The target is a phage protein from Bhargavaea; the sequence shown may be one domain of it.

Target sequence: MNDDVLKKSETNETTYLGESRERIRRKLELLLETIPEGIEKAESGDTEYTAAYLSAIEKIIIAILEEEAIAFERLVTRQE

Starting binder, a nanobody numbered sequentially along the chain: EVQLVESGGGLVQAGGSLRLSCVASGIIFNPFFLAWYRQPPGNERDWVATIIVSVAYYADSVKGRFTVSRDNAKNTLYLQMNSLEPEDTATYYCWDILRDIWGQGTLVTVSS

A model of the two together, with the target as the first chain:
Amino acid sequence: MNDDVLKKSETNETTYLGESRERIRRKLELLLETIPEGIEKAESGDTEYTAAYLSAIEKIIIAILEEEAIAFERLVTRQE
Amino acid sequence: EVQLVESGGGLVQAGGSLRLSCVASGIIFNPFFLAWYRQPPGNERDWVATIIVSVAYYADSVKGRFTVSRDNAKNTLYLQMNSLEPEDTATYYCWDILRDIWGQGTLVTVSS
């Protein structure tokens, strides 16, 4: 009885952390798909695109960092 | 809260075309960071296409056949799918990259 409740609780946190890592992986993989074109635009002197692209990357990286902070907070606050 | 709703799926014969729509509702819409994914039956979600800033990017499997576009006035992202093949059969999802929000999906079935 108590072991089943503990297993469900641990499973819920493991599932959250796994989903959090998957969300981060997906963002990183998408960024990787766009980098070759970003390089090509920078080399061709398209400064307007390059600046906007770097700004977009920054926002996505901030979203990743916020995800990491939330995941860490859940681990720390789960203490008993 | 932002919500994404896909539509336009259906049954189509190989070689045919479909146009999918993803309508964003809620307070904030950011079409610069939206992506299309698809999930074939019994498989994982695979990336299809995205727009970053003003440039569209495509998976190799759909390049030249699919076109992603947006209409900011309607808060809508489109996926024009041409020359459809049976292997394009999947549930198609719209994804907000920054907010990590998915739509409910729209089923596309391509018969041979």

Every structure and ranking here is computed, not measured: binding is predicted from how well a model scores each interface.

## Variant 1

Problem: The starting design is the first parent. A variant carries Ile52Leu/Ser54Gly/Tyr57Phe in CDR2 and Asp100Ser in CDR3. Does it rank above or below the parent?

Solution: It ranks higher, and all four substitutions carry forward. Tyr57 packs against the target's Thr34 and Glu37 and hydrogen-bonds to Tyr49; Phe57 keeps only the packing. Leu52 gives up Ile52's packing on Tyr53 and just brushes Thr34, while Gly54 loses a faint touch on Tyr49. Ser100 still packs on Arg23 but replaces Asp100's salt bridge to Lys27 with a hydrogen bond. Binder Phe33 gains Ile60. These contacts do not clearly explain the gain, and no single edit can be credited.

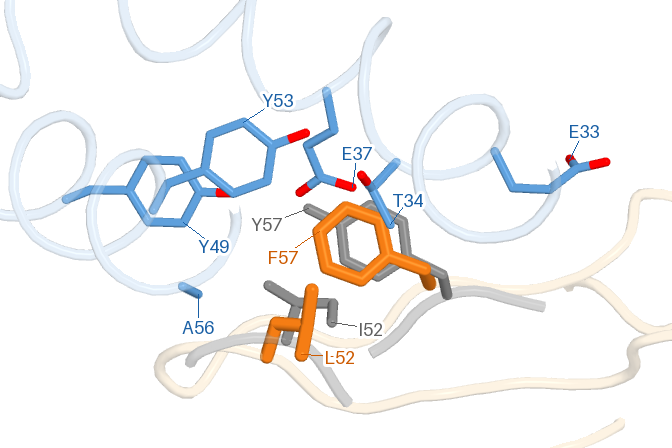
Tyr57Phe and Ile52Leu, old side chains gray and new ones orange, near the target's Glu33, Thr34, Glu37, Tyr49, Tyr53 and Ala56 in blue. Throughout, dashed lines are the polar contacts of just the one model drawn; the text goes by what most predictions agree on, which may be fewer bonds.

## Variant 2

Problem: Pro31Arg/Phe33Leu in CDR1 joins Val55Phe/Phe57Leu in CDR2. How does this combination compare with the parent?

Solution: It ranks far lower, so the parent stays. There, Pro31 packs on the target's Lys59, Phe33 on Ala56, Lys59 and Ile60, Val55 on Glu37 and Tyr49, and Phe57 on Thr34 and Glu37. The model settles on no reliable placement for the variant, so its new contacts cannot be read. Arg31 may be unwelcome because it brings positive charge toward Lys59, but four edits changed at once.

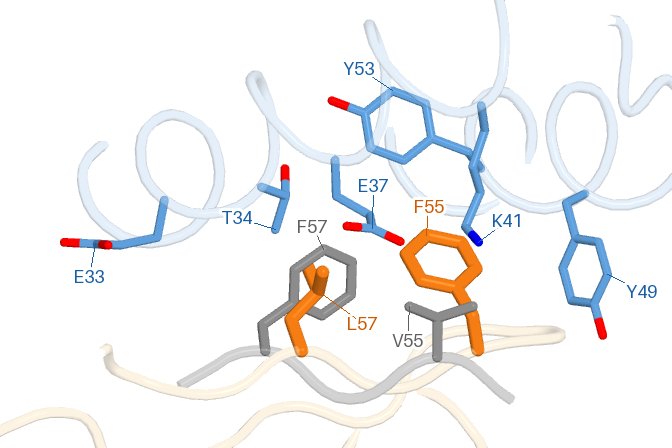
Phe57Leu and Val55Phe, with the target's Glu33, Thr34, Glu37, Lys41, Tyr49 and Tyr53.

## Variant 3

Problem: Pro31Tyr/Ala35Pro alters CDR1, and Ala56Arg/Phe57Asn alters CDR2. Are they predicted to be advantageous, tolerated or damaging?

Solution: Together they are predicted to be damaging, and the parent is kept. Tyr31 loses Pro31's packing on Lys59. Pro35 packs on the target's Leu30, which Ala35 only grazes, and Arg56 finds no lasting partner, just like Ala56. Asn57 holds on to Glu37 but loses Thr34. Elsewhere, Leu52 gains Tyr49 and Ala52, Val53 loses Ala52, and Arg45's backbone hydrogen-bonds to Arg26. Swapping an aromatic ring for small, polar Asn57 may contribute to the drop.

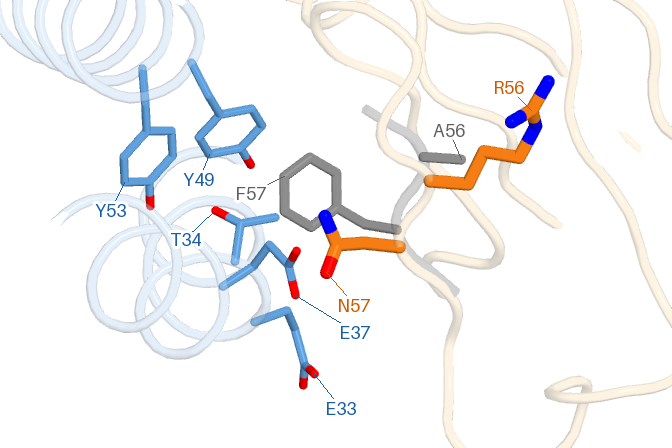
Phe57Asn and Ala56Arg, with the target's Glu33, Thr34, Glu37, Tyr49 and Tyr53.

## Variant 4

Problem: Two CDR2 substitutions, Val53Pro/Phe57Ile, meet two in CDR3, Ile97Ala/Leu98Ala. Where does the variant rank?

Solution: Far lower than the parent, which remains in place. In the parent, Val53 packs on the target's Tyr49, Ala52 and Tyr53, and Phe57 on Thr34 and Glu37. Ile97 packs on Leu30 and Ile60, with its backbone hydrogen-bonded to Lys27, while Leu98 covers Lys59 and Ile60. No trustworthy pose emerges for the variant. The smaller Ala side chains probably offer too little nonpolar surface in CDR3, though the edits are not separated.

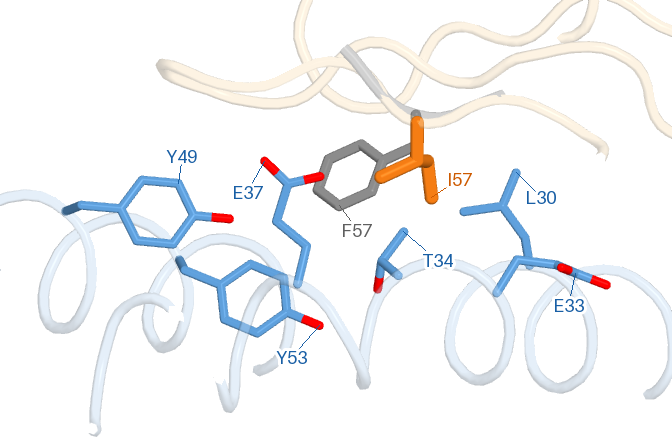
Phe57Ile, the variant laid onto the parent's pose, with the target's Leu30, Glu33, Thr34, Glu37, Tyr49 and Tyr53.

## Variant 5

Problem: Phe33Asp in CDR1, Leu52Gln/Val55Phe in CDR2 and Leu98Arg in CDR3 are made together. Can the interface accept them?

Solution: The variant underperforms the parent by a wide margin in silico and is set aside. The parent's Phe33 and Leu98 both pack on the target's Lys59 and Ile60, with Phe33 also reaching Ala56. Leu52 merely brushes Thr34, and Val55 packs on Glu37 and Tyr49. The variant's own arrangement is too uncertain to interpret. Asp33 and Arg98 would put charge where nonpolar side chains meet Ile60, a plausible part of the problem.

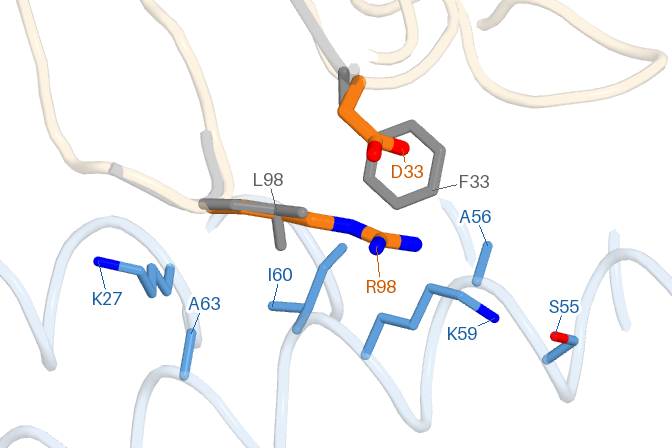
Leu98Arg and Phe33Asp, the variant laid onto the parent's pose, with the target's Lys27, Ser55, Ala56, Lys59, Ile60 and Ala63.

## Variant 6

Problem: Only CDR3 changes here, through Leu98Gly/Ser100Asp. Does the pair outperform the parent?

Solution: No, it ranks far lower, and the parent stands. Leu98 packs on the target's Lys59 and Ile60; Ser100 packs on Arg23 and hydrogen-bonds to Lys27. Without a dependable predicted pose, neither replacement can be followed. Gly98 has no side chain with which to replace leucine's packing, which may matter, but this pair alone cannot say which edit does the harm.

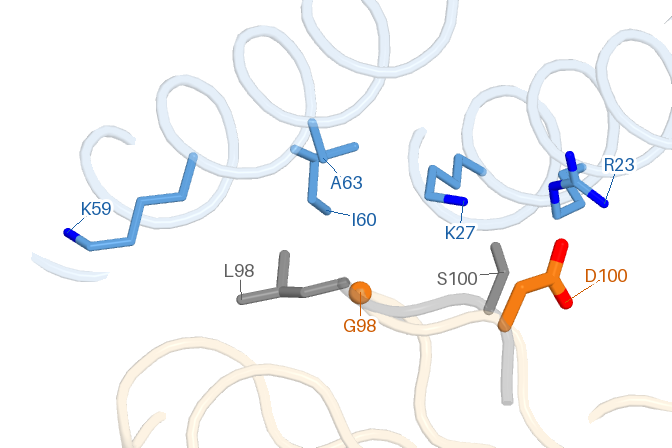
Ser100Asp and Leu98Gly, with the target's Arg23, Lys27, Lys59, Ile60 and Ala63.

## Variant 7

Problem: Ser100Asp returns in CDR3, now with Pro31Val/Leu34Met in CDR1 and Val53Asp in CDR2. What does the ranking do?

Solution: It hardly moves: the set is predicted to be tolerated, and the parent is retained. Val31 loses the contact with Lys59, and Met34, like Leu34, has no steady partner. Asp53 only skims Lys59, giving up the target's Tyr49, Ala52 and Tyr53. Asp100 keeps Arg23 and forms salt bridges with Arg23 and Arg26 instead of the hydrogen bond to Lys27. Leu52 gains Tyr53, Ala56 and Ile60, while Tyr37 loses Arg26, Val55 loses Glu37 and Leu98 loses Lys59. Gains and losses may roughly cancel.

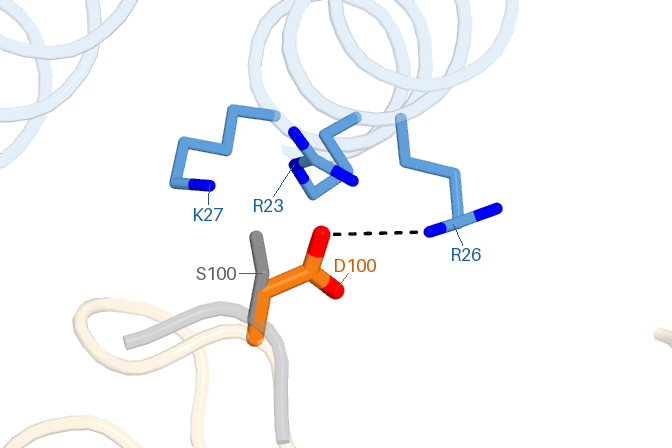
Ser100Asp, with the target's Arg23, Arg26 and Lys27.

## Variant 8

Problem: A single CDR2 substitution, Val55Leu, adds a little nonpolar bulk. Is it an improvement?

Solution: Yes, this variant ranks higher and becomes the parent. Val55 packs on the target's Glu37 and Tyr49; Leu55 leaves Glu37 but packs on Tyr49, Ala52 and Tyr53. Nearby, Leu52 gains Ala56 and Ile60, and Phe57 gains Tyr53, while Val53 loses Ala52. With only one edit, the credit is clear: the larger nonpolar side chain likely suits this mostly nonpolar and aromatic surface better.

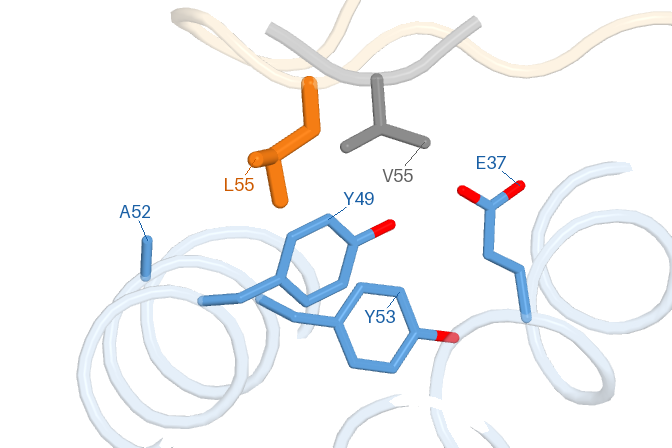
Val55Leu, with the target's Glu37, Tyr49, Ala52 and Tyr53.

## Variant 9

Problem: Ala56Gly in CDR2 is paired with Ser100Asn in CDR3. Both look modest on paper. Are they?

Solution: Not in this prediction: the variant ranks far lower and the parent stays. Ala56 barely meets the target's Glu37, whereas Ser100 packs on Arg23 and hydrogen-bonds to Lys27. The variant has no well-defined pose, and the parent's contacts do not explain so large a fall or show which edit causes it.

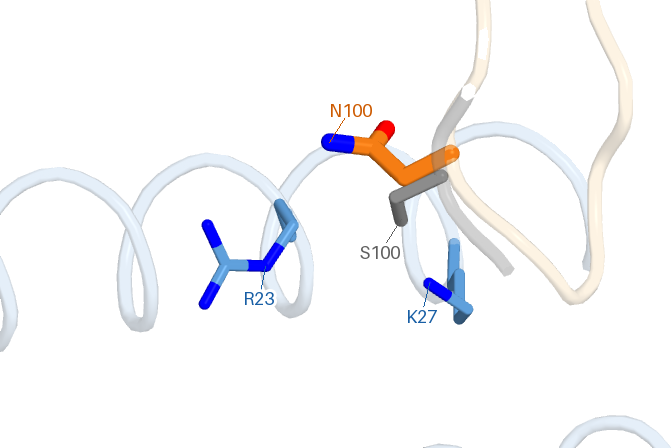
Ser100Asn, with the target's Arg23 and Lys27.

## Variant 10

Problem: Thr50Leu/Ala56Tyr/Phe57Leu in CDR2 accompanies Ser100Tyr in CDR3. Does the added bulk at three of these sites pay off?

Solution: The variant ranks far lower, leaving the parent unchanged. Thr50 packs on the target's Leu30, Ala56 lightly touches Glu37, and Phe57 packs on Thr34, Glu37 and Tyr53. Ser100 contacts Arg23 and hydrogen-bonds to Lys27. What replaces these contacts is unclear, since the model is unsure of the pose. Losing the aromatic ring at 57 may hurt, but the blame cannot be assigned.

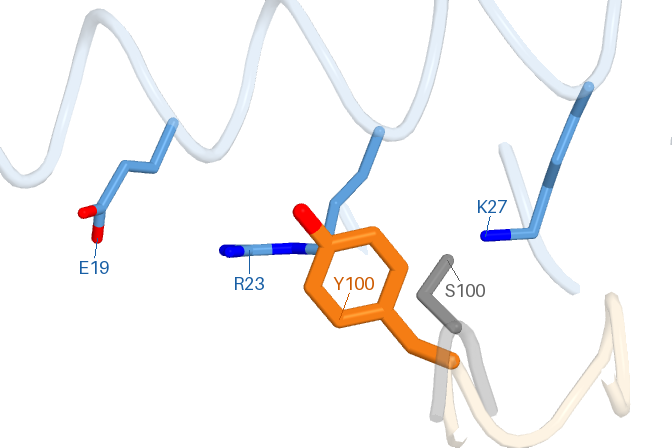
Ser100Tyr, the variant laid onto the parent's pose, with the target's Glu19, Arg23 and Lys27.

## Variant 11

Problem: Phe32Asn in CDR1 is combined with Ser100Asp in CDR3. Which way does the ranking shift?

Solution: Neither way to any real extent; the pair is predicted to be tolerated, and the parent is kept. Residue 32 has no steady target contact before or after. Asp100 still packs on Arg23 and exchanges the hydrogen bond to Lys27 for salt bridges with Arg26 and Lys27. Trp47 also gains Leu30. Negative charge plausibly suits this positive patch, yet it brings no visible advantage over serine here.

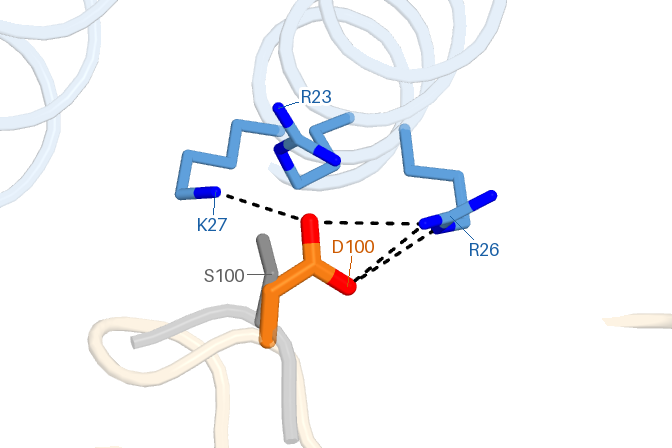
Ser100Asp, with the target's Arg23, Arg26 and Lys27.

## Variant 12

Problem: Phe33Tyr in CDR1 adds a hydroxyl to the ring, and Val53Asp in CDR2 adds a charge. How does the pair fare?

Solution: It outperforms the parent in silico, so both substitutions carry forward. Tyr33 packs on the target's Ala56, Lys59 and Ile60, exactly as Phe33 does. Position 53 has no steady target contact with either residue. The listed contacts therefore leave the gain unexplained, and the two edits share it.

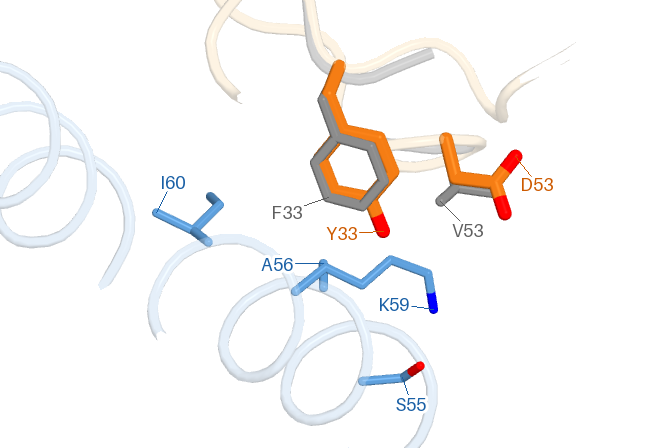
Phe33Tyr and Val53Asp, with the target's Ser55, Ala56, Lys59 and Ile60.

## Variant 13

Problem: Ala35Pro in CDR1 is now tested alone. Does this small position accept proline?

Solution: The substitution is predicted to be strongly damaging, and the parent remains. Ala35 only grazes the target's Leu30, so lost contact is a poor explanation. Proline restricts the backbone, which may disturb the loop, but the lack of a confident pose keeps this uncertain.

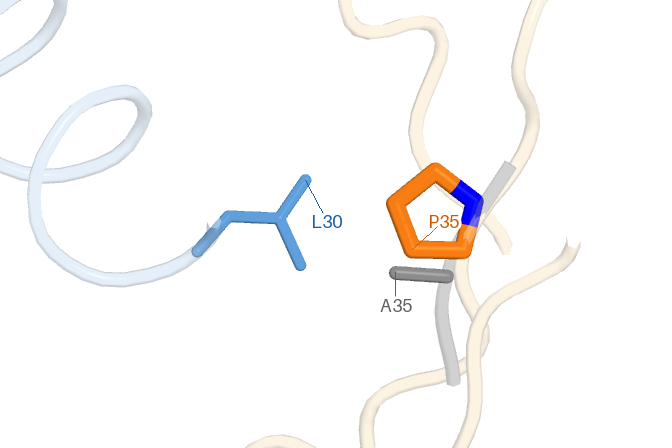
Ala35Pro, with the target's Leu30.

## Variant 14

Problem: Ile97Gln replaces a nonpolar CDR3 side chain with a polar one. Can new polar contacts compensate?

Solution: Apparently not: the variant ranks lower, and Ile97 is kept. Gln97 still packs on the target's Leu30 and Ile60, adds Lys27, and its side chain hydrogen-bonds to Lys27's backbone. Trp47 gains Leu30 as well. More contacts do not mean a better ranking; placing a polar side chain against nonpolar Leu30 and Ile60 may carry a cost.

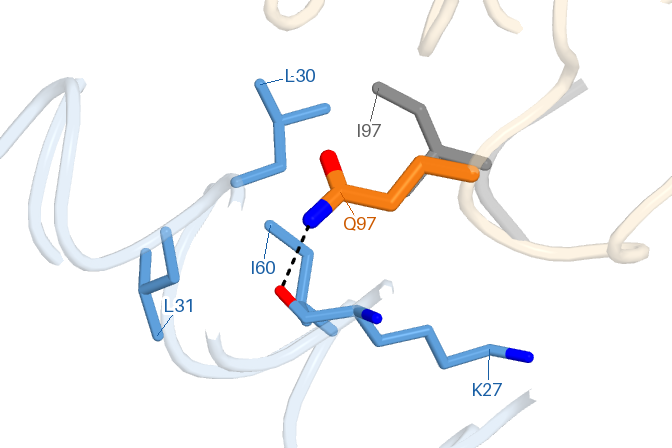
Ile97Gln, with the target's Lys27, Leu30, Leu31 and Ile60.

## Variant 15

Problem: Tyr33Phe in CDR1 removes the hydroxyl again, while Ala56Ile enlarges a CDR2 side chain. Does the ranking respond?

Solution: It stays about level, so the pair is predicted to be tolerated and the parent is unchanged. Phe33 keeps all of Tyr33's packing on the target's Ala56, Lys59 and Ile60. Ile56 only brushes Glu37, where Ala56 has no steady contact. Both aromatic residues seem to suit position 33, although Ile56 could mask a small difference.

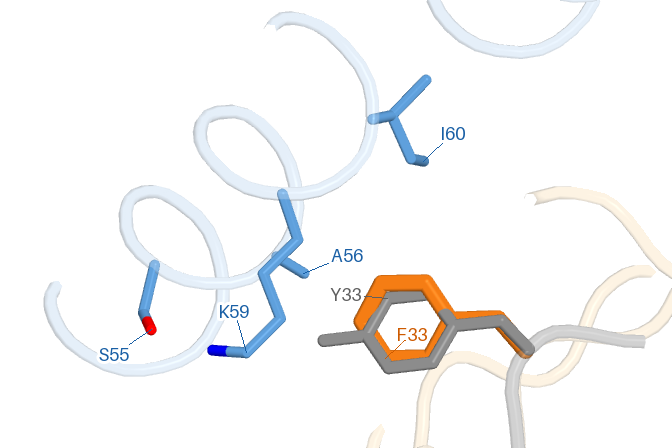
Tyr33Phe, with the target's Ser55, Ala56, Lys59 and Ile60.

## Variant 16

Problem: Leu52Val trims CDR2 and Ile97Tyr enlarges CDR3. Does the exchange balance?

Solution: The variant ranks far lower, and the parent stays. Leu52 packs on the target's Ala56 and Ile60; Ile97 packs on Leu30 and Ile60. No firm pose is predicted once both change. Tyr97 may be too bulky for the space isoleucine fills, but Val52 could equally be involved.

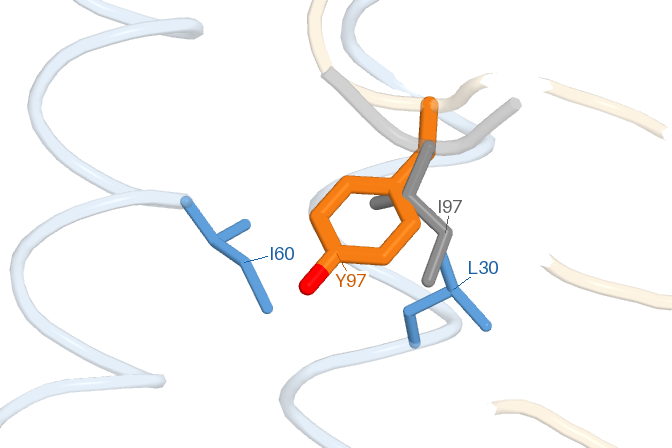
Ile97Tyr, with the target's Leu30 and Ile60.

## Variant 17

Problem: Tyr33Trp keeps position 33 in CDR1 aromatic but makes it larger. Is aromaticity enough?

Solution: It is not: this variant ranks far lower and Tyr33 is retained. Trp33 still packs on the target's Ala56, Lys59 and Ile60. Trp47 gains Leu30 while Trp95 loses it. Those contacts hardly account for the large drop; tryptophan's extra size may be the difficulty.

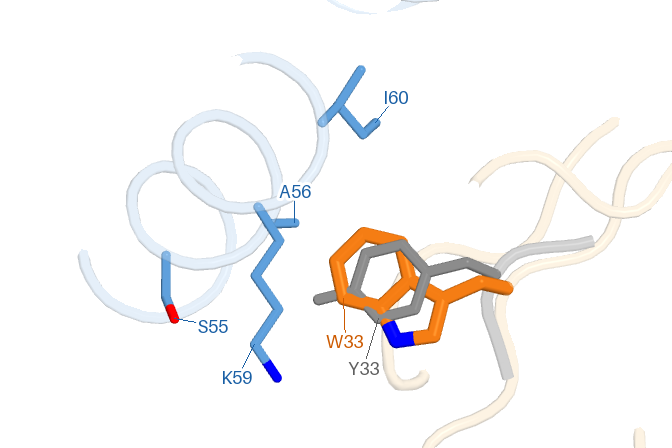
Tyr33Trp, with the target's Ser55, Ala56, Lys59 and Ile60.

## Variant 18

Problem: Ala35Tyr puts a large aromatic side chain at the small CDR1 position. Is there room?

Solution: Probably not, as the variant ranks far lower and the parent stands. Ala35 just touches the target's Leu30, and the model gives no reliable pose for Tyr35. The much greater bulk is a likely cause.

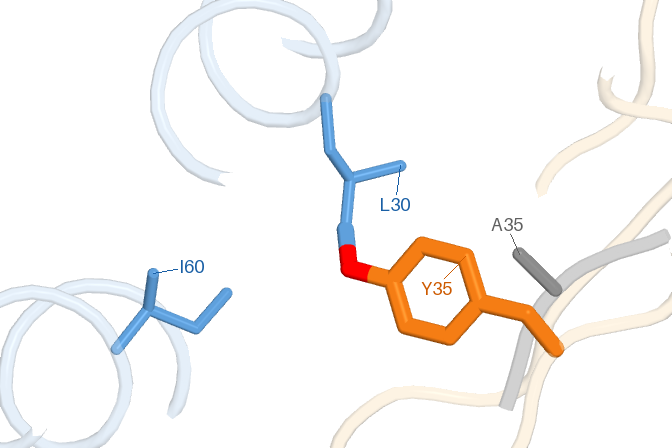
Ala35Tyr, with the target's Leu30 and Ile60.

## Variant 19

Problem: Tyr33Thr in CDR1 removes a ring, while Thr50Leu in CDR2 adds nonpolar bulk. Can one offset the other?

Solution: The pair ranks far lower, and the parent is kept. Thr33 loses steady contact with the target's Ala56, Lys59 and Ile60. Leu50 keeps Leu30 and adds Thr34; Trp47 gains Leu30, and Asp53 gains Ala56 and a salt bridge with Lys59. Trp95 loses Lys27. The missing ring at 33 is a likely weakness that these gains do not repay.

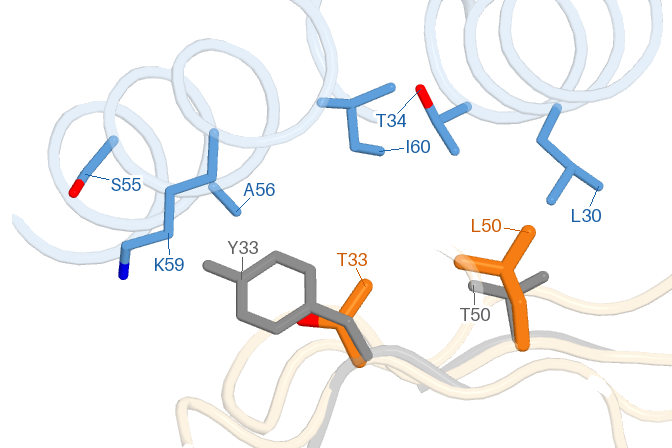
Tyr33Thr and Thr50Leu, with the target's Leu30, Thr34, Ser55, Ala56, Lys59 and Ile60.

## The best design

The design from variant 12 is the best overall and ranks far above the start, with a confidently predicted interface.

Final sequence: EVQLVESGGGLVQAGGSLRLSCVASGIIFNPFYLAWYRQPPGNERDWVATILDGLAFYADSVKGRFTVSRDNAKNTLYLQMNSLEPEDTATYYCWDILRSIWGQGTLVTVSS

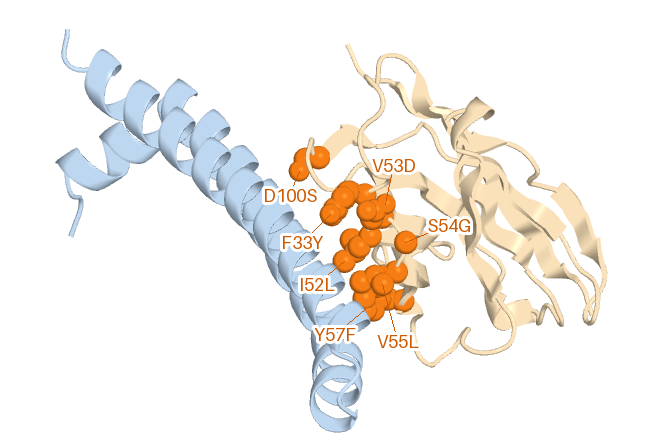
The whole final complex, target pale blue and binder pale orange, with side chains that differ from the start as orange spheres.

## What this target wants from a binder

The predictions favor a mostly nonpolar interface with a polar or negative edge. At 33, they favor Tyr or Phe over the target's Ala56, Lys59 and Ile60; Trp alone is damaging, and Thr, Leu and Asp appear only in poorly ranked combinations. Leu55 is the clearest gain, meeting Tyr49, Ala52 and Tyr53. An aromatic Phe57 beside Thr34, Glu37 and Tyr53 also looks worth keeping, since every variant that replaces it with Leu, Ile or Asn ranks lower, though always alongside other edits.

In CDR3, Ile97 suits Leu30 and Ile60 better than Gln does, and Leu98 is best left nonpolar: Ala, Gly and Arg all occur in combinations that fall far. Near Arg23, Arg26 and Lys27, Ser100 works and Asp100 is tolerated in two of its three combinations; Asn and Tyr have only failed in company.

Avoid Pro or Tyr at 35, where small Ala is favored despite its slight contact. Be wary of trading nonpolar packing for extra polar contacts, and of judging a substitution by its contacts alone.